The starting design is a 79-residue minibinder with three helices, modelled against the prophage protein DUF1660 from Leeuwenhoekiella aequorea. All structures and mutation effects here are inferred from computer predictions, not measured.

Target sequence: MNATPSAMSFIKSLKCRVFGHKYQVSKSYKTEQQEYQCLHCQREFTTDDNGEIQPLTPKLKRINEVMEKFYIIKQERQAA

Starting binder sequence: SSESSSEIAKLKRALRKALENGNVDAFLRYIFGDDNGDDFDDDEDDATRRKIKELKKLLQDLLKLDKEEKRAAAAKKKD

Predicted complex (target, then binder):
């Protein structure tokens, strides 16, 4: 099984492991949280509390969305 | 790099810890139940009330995702 879509994605992952990911911001939240996508392997990432980059899981994405919604609601309720 | 960024980071950590412990009910009450249960209808328009309702939906979906993630992790450890 050589040149399947899954095999190409695996090969691109190995290249990122050797040469590092090339991140592009894919989404910015009003909380200043950002999400990234590697231009090579298409994997998605986000930052943790220390600013360290980590893979974006469905749970982390939902957390980012929840935090933004909370921030917007708090702003609107506290605005004069 | 702002003051609200620090508060948001604290809330995010609290949410993540609650999910790791499998108990987010206290966090949901902190966000929704304490000062706005009866009052948000009087204090806000329909758009804000709708946003709060949507946030509640997102939080419940997050609980579901966390449970599924924990089950998947436990299954991986077994086999």
């Amino acid at each position: 099984m050589n040149a399947t879509p899954s095999a190409m994605s695996f090969i691109k992952s190995l290249k990122c492991r050797v040469f590092g990911h090339k991140y592009q911001v894919s989404k910015s939240y009003k909380t200043e949280q950002q999400e990234y996508q590697c231009l090579h392997c298409q994997r998605e990432f986000t930052t943790d509390d220390n600013g360290e980059i980590q893979p974006l899981t469905p749970k982390l994405k939902r957390i980012n969305e929840v935090m933004e919604k909370f921030y917007i609601i708090k702003q609107e309720r506290q605005a004069a | 790099s702002s003051e609200s960024s620090s508060e948001i980071a604290k809330l995010k950590r609290a949410l993540r810890k609650a999910l790791e412990n499998g108990n987010v009910d206290a966090f949901l009450r902190y966000i929704f139940g304490d000062d706005n249960g009866d009052d948000f209808d009087d204090d806000e328009d329909d758009a804000t009330r709708r946003k709060i309702k949507e946030l509640k939906k997102l939080l419940q979906d997050l609980l579901k995702l966390d449970k599924e993630e924990k089950r998947a992790a436990a299954a991986k450890k077994k086999d």

The binder sits along a helical stretch of the target. Its first helix lays Ile8, Leu11, Leu15 and Leu19 over a hydrophobic surface that includes target Ile63, Met67, Phe70 and Tyr71, and its second helix also reaches target Phe70. Its third helix runs a row of leucines from target Ile73 to Pro58, bordered by salt bridges.

Each round mutates the running best, at first the starting design. Residues belong to the binder unless marked as the target's.

## Round 1: Lys51 and Ile52

Mutating Lys51 to Arg and Ile52 to Glu leaves the ranking about the same, so the starting design stays. Arginine keeps lysine's salt bridge to target Glu76 and its packing against target Ile73. Glu52 gives up isoleucine's contact with target Ile73, and Glu44 loses its bridge to target Arg77, with no evident net cost.

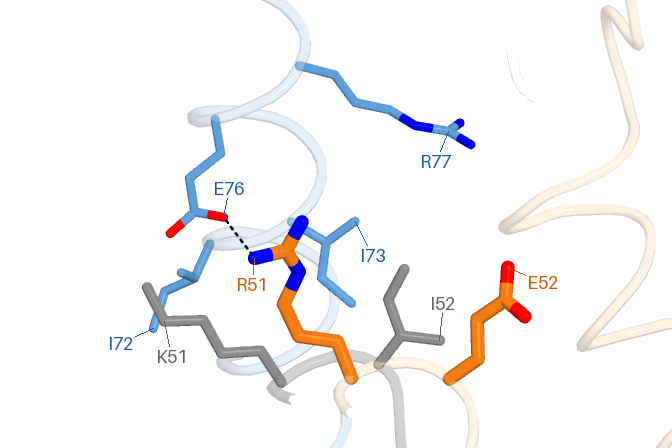
Lys51 to Arg and Ile52 to Glu near target Ile73, Glu76 and Arg77, with old side chains gray, new ones orange and target residues blue. Here and below, any dashes link polar atoms that lie close in one sampled model; the discussion ignores those that don't recur across predictions.

## Round 2: Ser5 and Asp66

With Ser5 to Arg and Asp66 to His, the design ranks better and becomes the running best. Serine only grazes target Glu32, whereas the longer, positive arginine forms a salt bridge with it. His66 trades a salt bridge to target Lys59 for a hydrogen bond. The new charge pair is a plausible source of the gain, though neither mutation is tested alone.

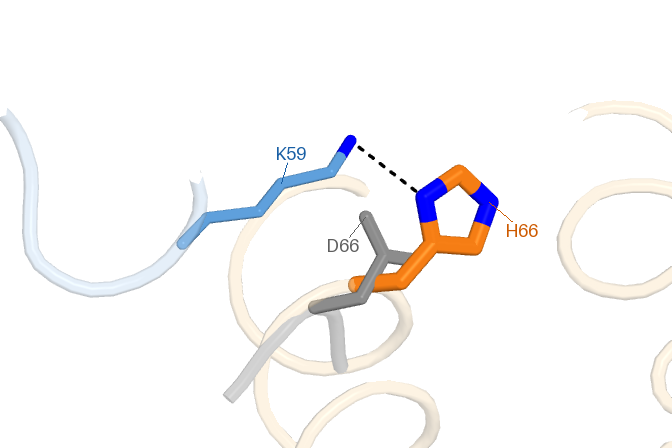
Asp66 to His beside target Lys59.

## Round 3: Leu28 and Leu62

Leu28 to Ala with Leu62 to Met brings a large predicted loss and is discarded. The variant cannot be placed reliably on the target. In the running best, Leu62 rests against target Arg62 and Ile63, while Leu28 has no consistent target contact. Flexible methionine may fit less well, or alanine may weaken the binder's own fold.

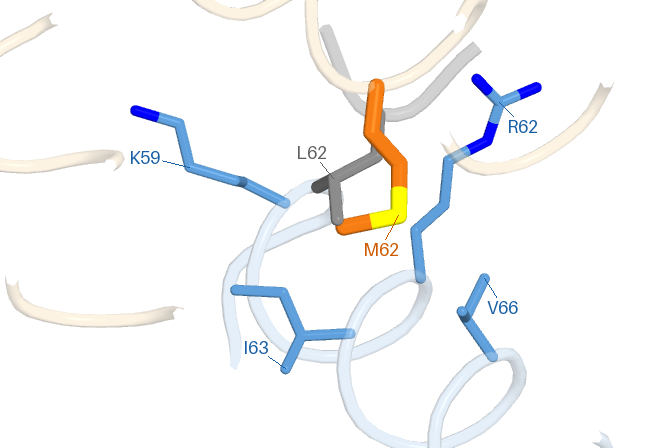
Leu62 to Met among target Lys59, Arg62, Ile63 and Val66.

## Round 4: Glu3 and Ile31

Changing Glu3 to Leu and Ile31 to Arg is expected to enhance affinity, and both are carried forward. Neither position engages the target steadily just beforehand. Now Leu3 lies against target Tyr71 and Lys74, and Arg31 against target Phe70, so the gain may come from wider packing. Although arginine is charged, its long stem and flat tip can both cover an aromatic ring.

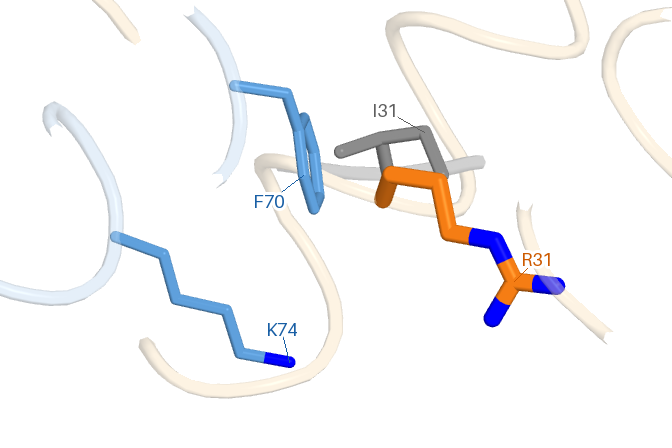
Ile31 to Arg with target Phe70 and Lys74.

## Round 5: Arg16 and Leu19

Arg16 to Glu plus Leu19 to Pro scores below the running best and is dropped. Glu16 touches target Ile63 but, being negative, cannot keep arginine's salt bridge to target Asp49. Pro19 loses a faint contact with target Lys59 and, lacking a backbone hydrogen-bond donor, may also disturb the first helix.

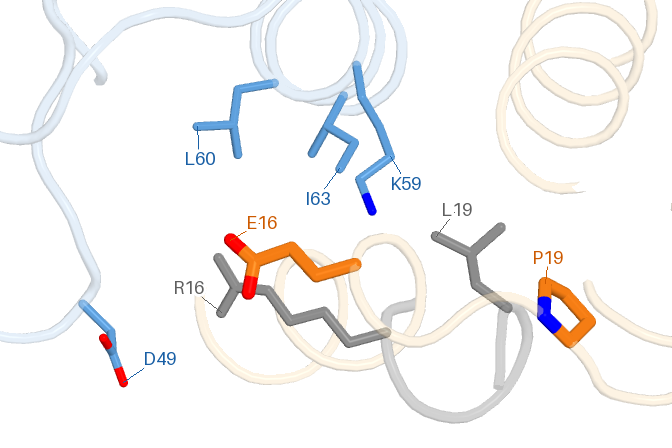
Arg16 to Glu and Leu19 to Pro near target Asp49, Lys59 and Ile63.

## Round 6: Ser1 and Leu65

The pairing of Ser1 to Ala and Leu65 to Arg ranks far worse and is set aside. No dependable binding arrangement emerges. Ser1 merely brushes target Gln78, whereas Leu65 covers target Pro58, so placing a charge at that nonpolar contact is the likelier cause.

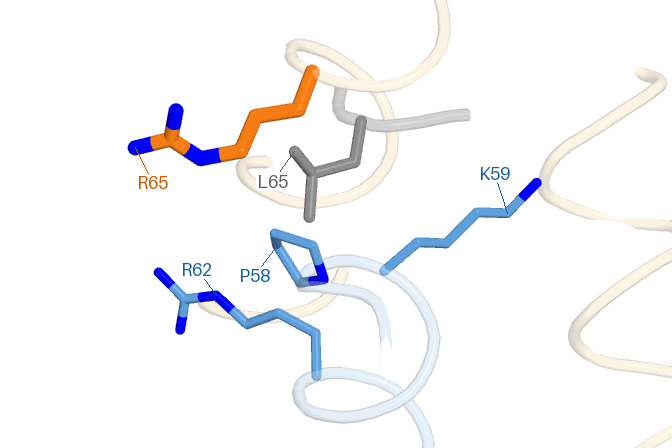
Leu65 to Arg near target Pro58, Lys59 and Arg62.

## Round 7: Ile8 and Phe32

Ile8 to Thr and Phe32 to Met together score about level with the running best, which stands. The smaller Thr8 loses packing against target Thr31 and only skims target Met67. Met32 keeps the contact with target Phe70, adding target Ile73 and a backbone hydrogen bond to target Arg77. The gains and losses may cancel.

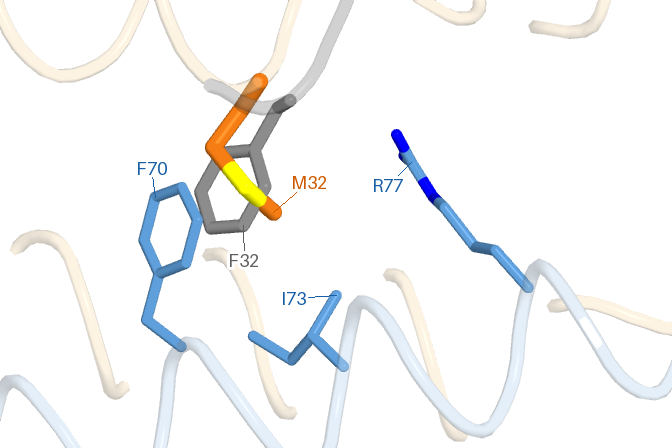
Phe32 to Met with target Phe70, Ile73 and Arg77.

## Round 8: Arg5 and Lys12

Mutating Arg5 to Tyr and Lys12 to Gln is expected to reduce affinity, so neither is kept. Tyr5 loses the salt bridge to target Glu32. Gln12 still meets target Met67 but loses lysine's bridge to target Asp49 and its contacts with target Gln33 and Ile63. Removing two positive charges that face acidic residues probably explains the loss.

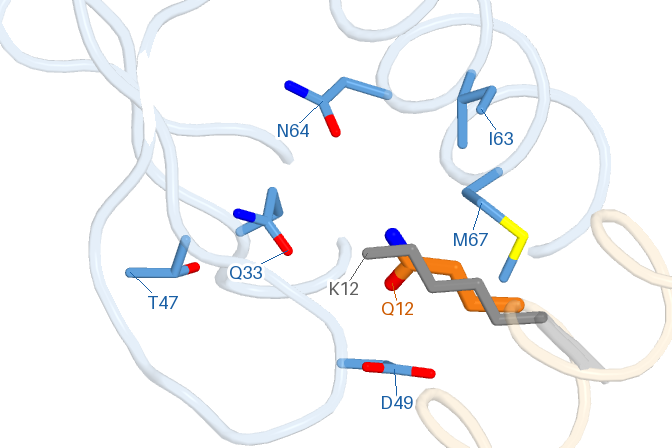
Lys12 to Gln among target Gln33, Asp49, Ile63 and Met67.

## Round 9: Leu11 and Leu19

Leu11 to Phe with Leu19 to Arg scores far below the running best and is rejected. The variant's placement is too uncertain to read contacts from. Leu11 sits against target Met67 and Phe70, where a ring may be too bulky, and Arg19 could bring a like charge close to target Lys59.

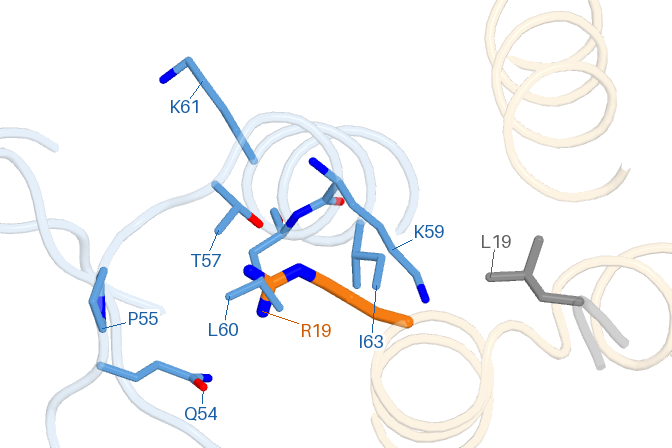
Leu19 to Arg, overlaid on the earlier design's pose, near target Lys59, Leu60 and Ile63.

## Round 10: Leu11 and Phe32

Together, Leu11 to Ala and Phe32 to Leu are predicted to stabilize the complex, giving a new running best. Ala11 lets go of target Met67 but still touches target Phe70. Leu32 keeps that ring as a partner, adds target Ile73 and Lys74, and makes a backbone hydrogen bond to target Arg77.

Elsewhere, Phe27 joins the packing around target Phe70, while Leu3 and Arg31 gain backbone hydrogen bonds to target Gln75 and Lys74, respectively. Smaller side chains may let the surfaces settle closer together.

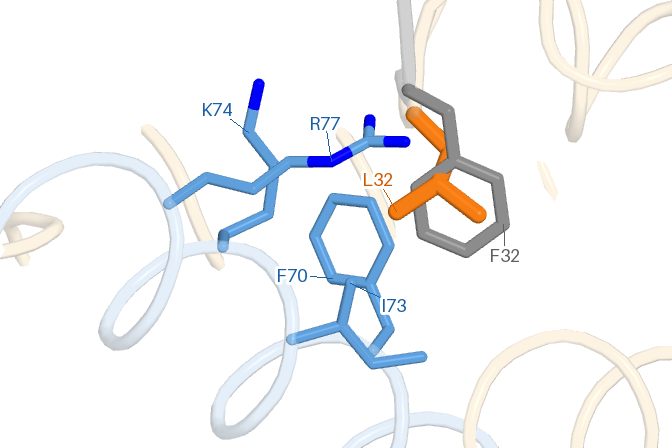
Phe32 to Leu with target Phe70, Ile73, Lys74 and Arg77.

## Round 11: Leu32 and Glu44

Leu32 to Met and Glu44 to Leu make little predicted difference and are not adopted. Methionine reproduces leucine's contacts, suggesting that either hydrophobic chain fits. Leu44 replaces the salt bridge to target Arg77 with packing, so that charge pair appears dispensable.

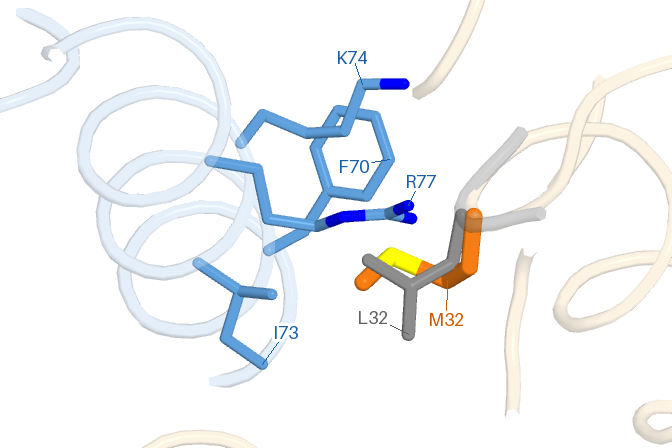
Leu32 to Met beside target Phe70, Ile73, Lys74 and Arg77.

## Round 12: Leu19 and His66

Combining Leu19 to Pro with His66 to Leu is predicted to destabilize the complex greatly, and the running best is retained. The binder finds no well-defined position. Leucine's side chain cannot supply histidine's hydrogen bond to target Lys59, and proline may again distort the first helix.

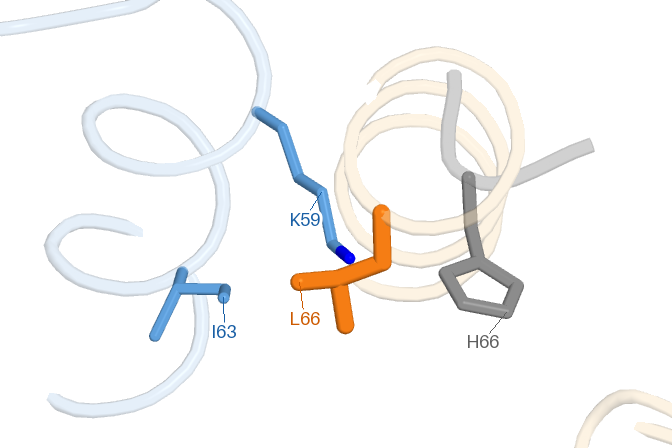
His66 to Leu, overlaid on the earlier design's pose, with target Lys59 and Ile63.

## Round 13: Asp61 and Leu62

The variant carrying Asp61 to Ser and Leu62 to Phe ranks far worse and is dropped. Ser61 offers target Arg62 a hydrogen bond in place of packing and a salt bridge. Phe62 touches the same residues as leucine, target Lys59, Arg62 and Ile63, but Lys51 and Leu55 lose their packing against target Lys69. The missing charge may matter, or the larger ring may displace the third helix.

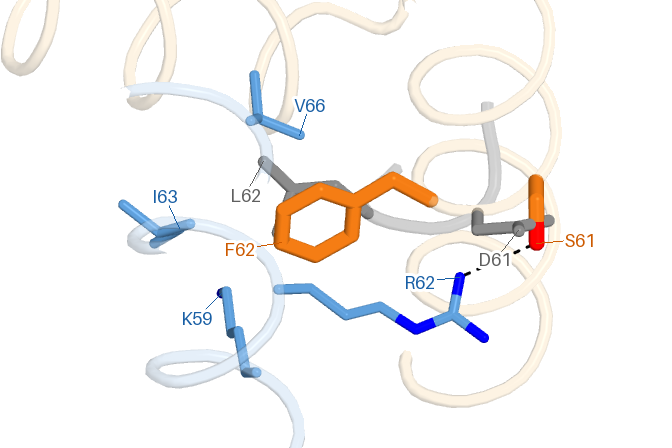
Asp61 to Ser and Leu62 to Phe among target Lys59, Arg62, Ile63 and Val66.

## Round 14: Glu44 and Leu59

After Glu44 to Lys and Leu59 to Thr, predicted affinity is essentially unchanged, and the running best holds. Lys44 puts a positive charge near target Arg77, its former salt-bridge partner, and Thr59 retains only a trace of leucine's contact with target Val66. Both look unfavorable, so the contacts do not explain this tolerance.

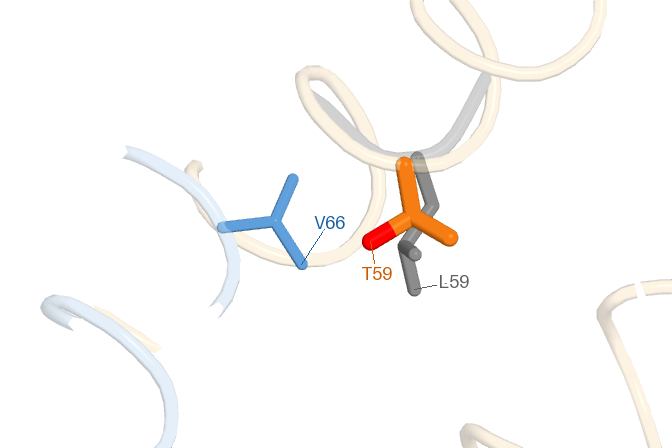
Leu59 to Thr beside target Val66.

## Round 15: Ser2 and Asp45

Ser2 to Pro with Asp45 to Ser yields a predicted gain, and both join the running best. Position 2 still only brushes target Gln75 and Gln78, and position 45 has no steady partner before or after. Elsewhere, Lys12 gains packing against target Ile63, and Glu44 against target Arg77. Both mutations lie in loops and may act through loop shape, since their own contacts offer no explanation.

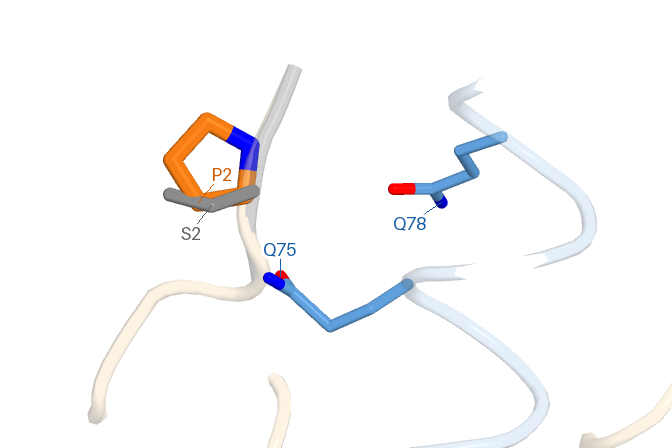
Ser2 to Pro near target Gln75 and Gln78.

## Round 16: Glu44 and Leu65

With Glu44 to Asp and Leu65 to Asn, the design ranks worse and is not kept. Asp44 preserves the bridge to target Arg77, though not the packing. Polar Asn65 loses leucine's contacts with target Pro58, Lys59 and Arg62. Since position 44 tolerates more drastic mutations, position 65 is the stronger suspect.

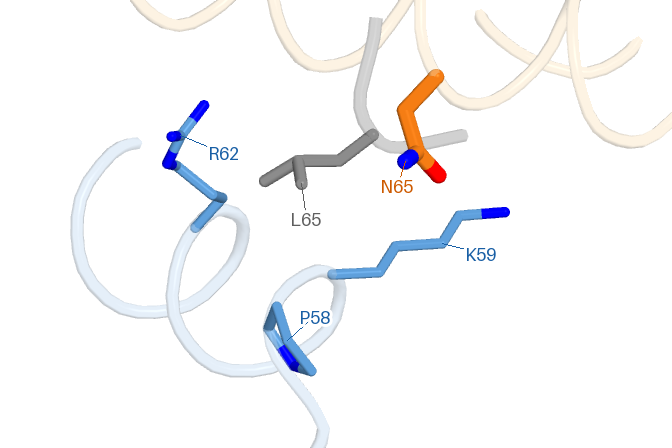
Leu65 to Asn near target Pro58, Lys59 and Arg62.

## Round 17: Lys12 and Ala47

Lys12 to Arg plus Ala47 to Ser ranks on a par with the running best and does not replace it. Arg12 keeps the bridge to target Asp49 and the packing against target Ile63 and Met67. Its extra hydrogen bond to target Asn64 and Ser47's glancing contact with target Glu76 bring no clear benefit.

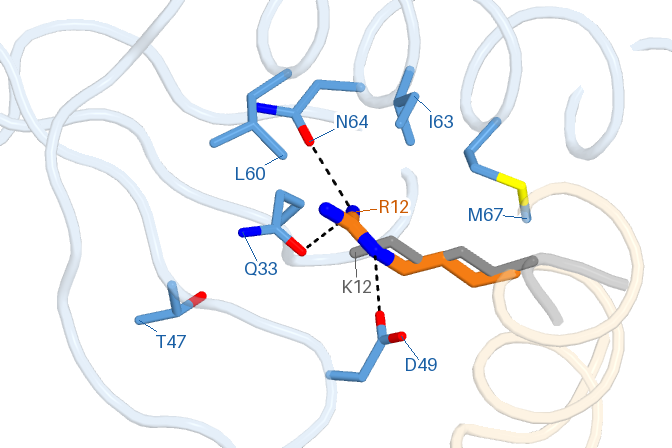
Lys12 to Arg among target Asp49, Ile63, Asn64 and Met67.

## Round 18: Leu19 and Asp61

Mutating Leu19 to Trp and Asp61 to Tyr is expected to reduce affinity sharply, and both are discarded. The prediction gives no trustworthy complex. Tryptophan may crowd target Lys59 and Ile63, which leucine only grazes, and tyrosine cannot replace aspartate's salt bridge to target Arg62.

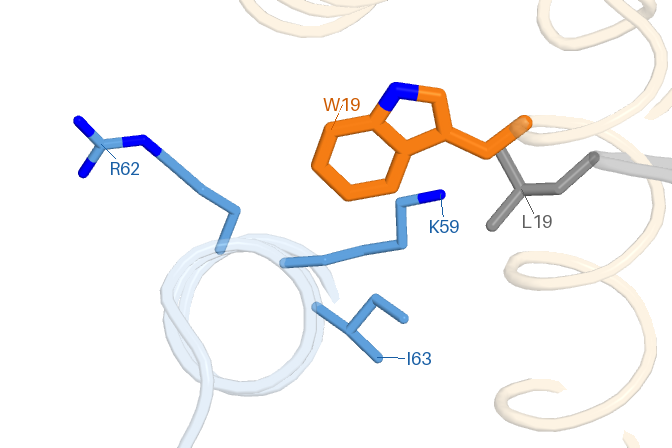
Leu19 to Trp near target Lys59, Arg62 and Ile63.

## Round 19: Arg31 and Leu59

Arg31 to Phe with Leu59 to Val is a predicted loss, leaving the running best in place. Both positions keep their partners: target Phe70 and Lys74 for Phe31, and target Val66 for Val59. However, Phe27 slips off target Phe70 and Leu32 off target Ile73, suggesting that the cost falls on neighboring packing.

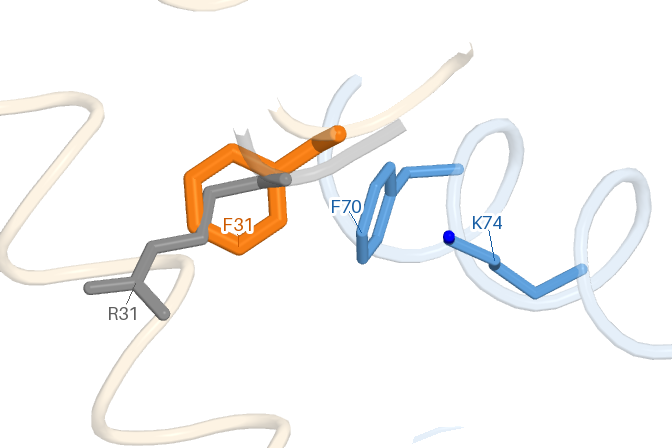
Arg31 to Phe with target Phe70 and Lys74.

## The resulting design

The overall best is the design from round 15, which ranks far better than the start. It carries Ser2 to Pro, Glu3 to Leu, Ser5 to Arg, Leu11 to Ala, Ile31 to Arg, Phe32 to Leu, Asp45 to Ser and Asp66 to His, and its interface is predicted with confidence.

Final binder sequence: SPLSRSEIAKAKRALRKALENGNVDAFLRYRLGDDNGDDFDDDESDATRRKIKELKKLLQDLLKLHKEEKRAAAAKKKD

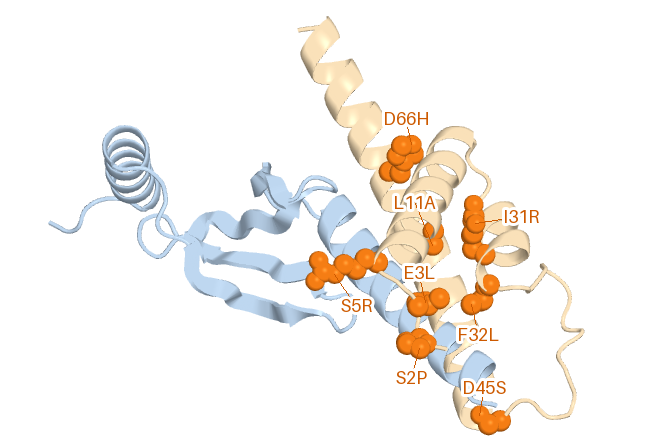
The whole final complex, with the target pale blue, the binder pale orange and side chains that differ from the start as orange spheres.

## What this target wants

The predictions favor close hydrophobic packing along the target helix, although paired mutations make each single-position preference an inference. Around target Phe70, they favor a small Ala11, Phe27, Arg31 and leucine or methionine at 32, with Leu3 extending the surface to target Tyr71 and Lys74. Leu15, Leu55 and Leu58 cover the middle, while Leu62 and Leu65 cover the end from target Pro58 to Ile63.

Around this strip, they favor complementary polar groups: Arg5 for target Glu32, lysine or arginine at 12 for target Asp49, Asp61 for target Arg62, and His66 for target Lys59. Position 44 is forgiving, a reminder that a modelled salt bridge need not be important.

The predictions argue against removing the charges at 5, 12 and 61, adding bulk at 11, or making 65 polar or charged. Leu19 and Leu62 also seem best left alone: every variant that replaces either ranks worse, even though Leu19 makes little contact with the target in the later designs.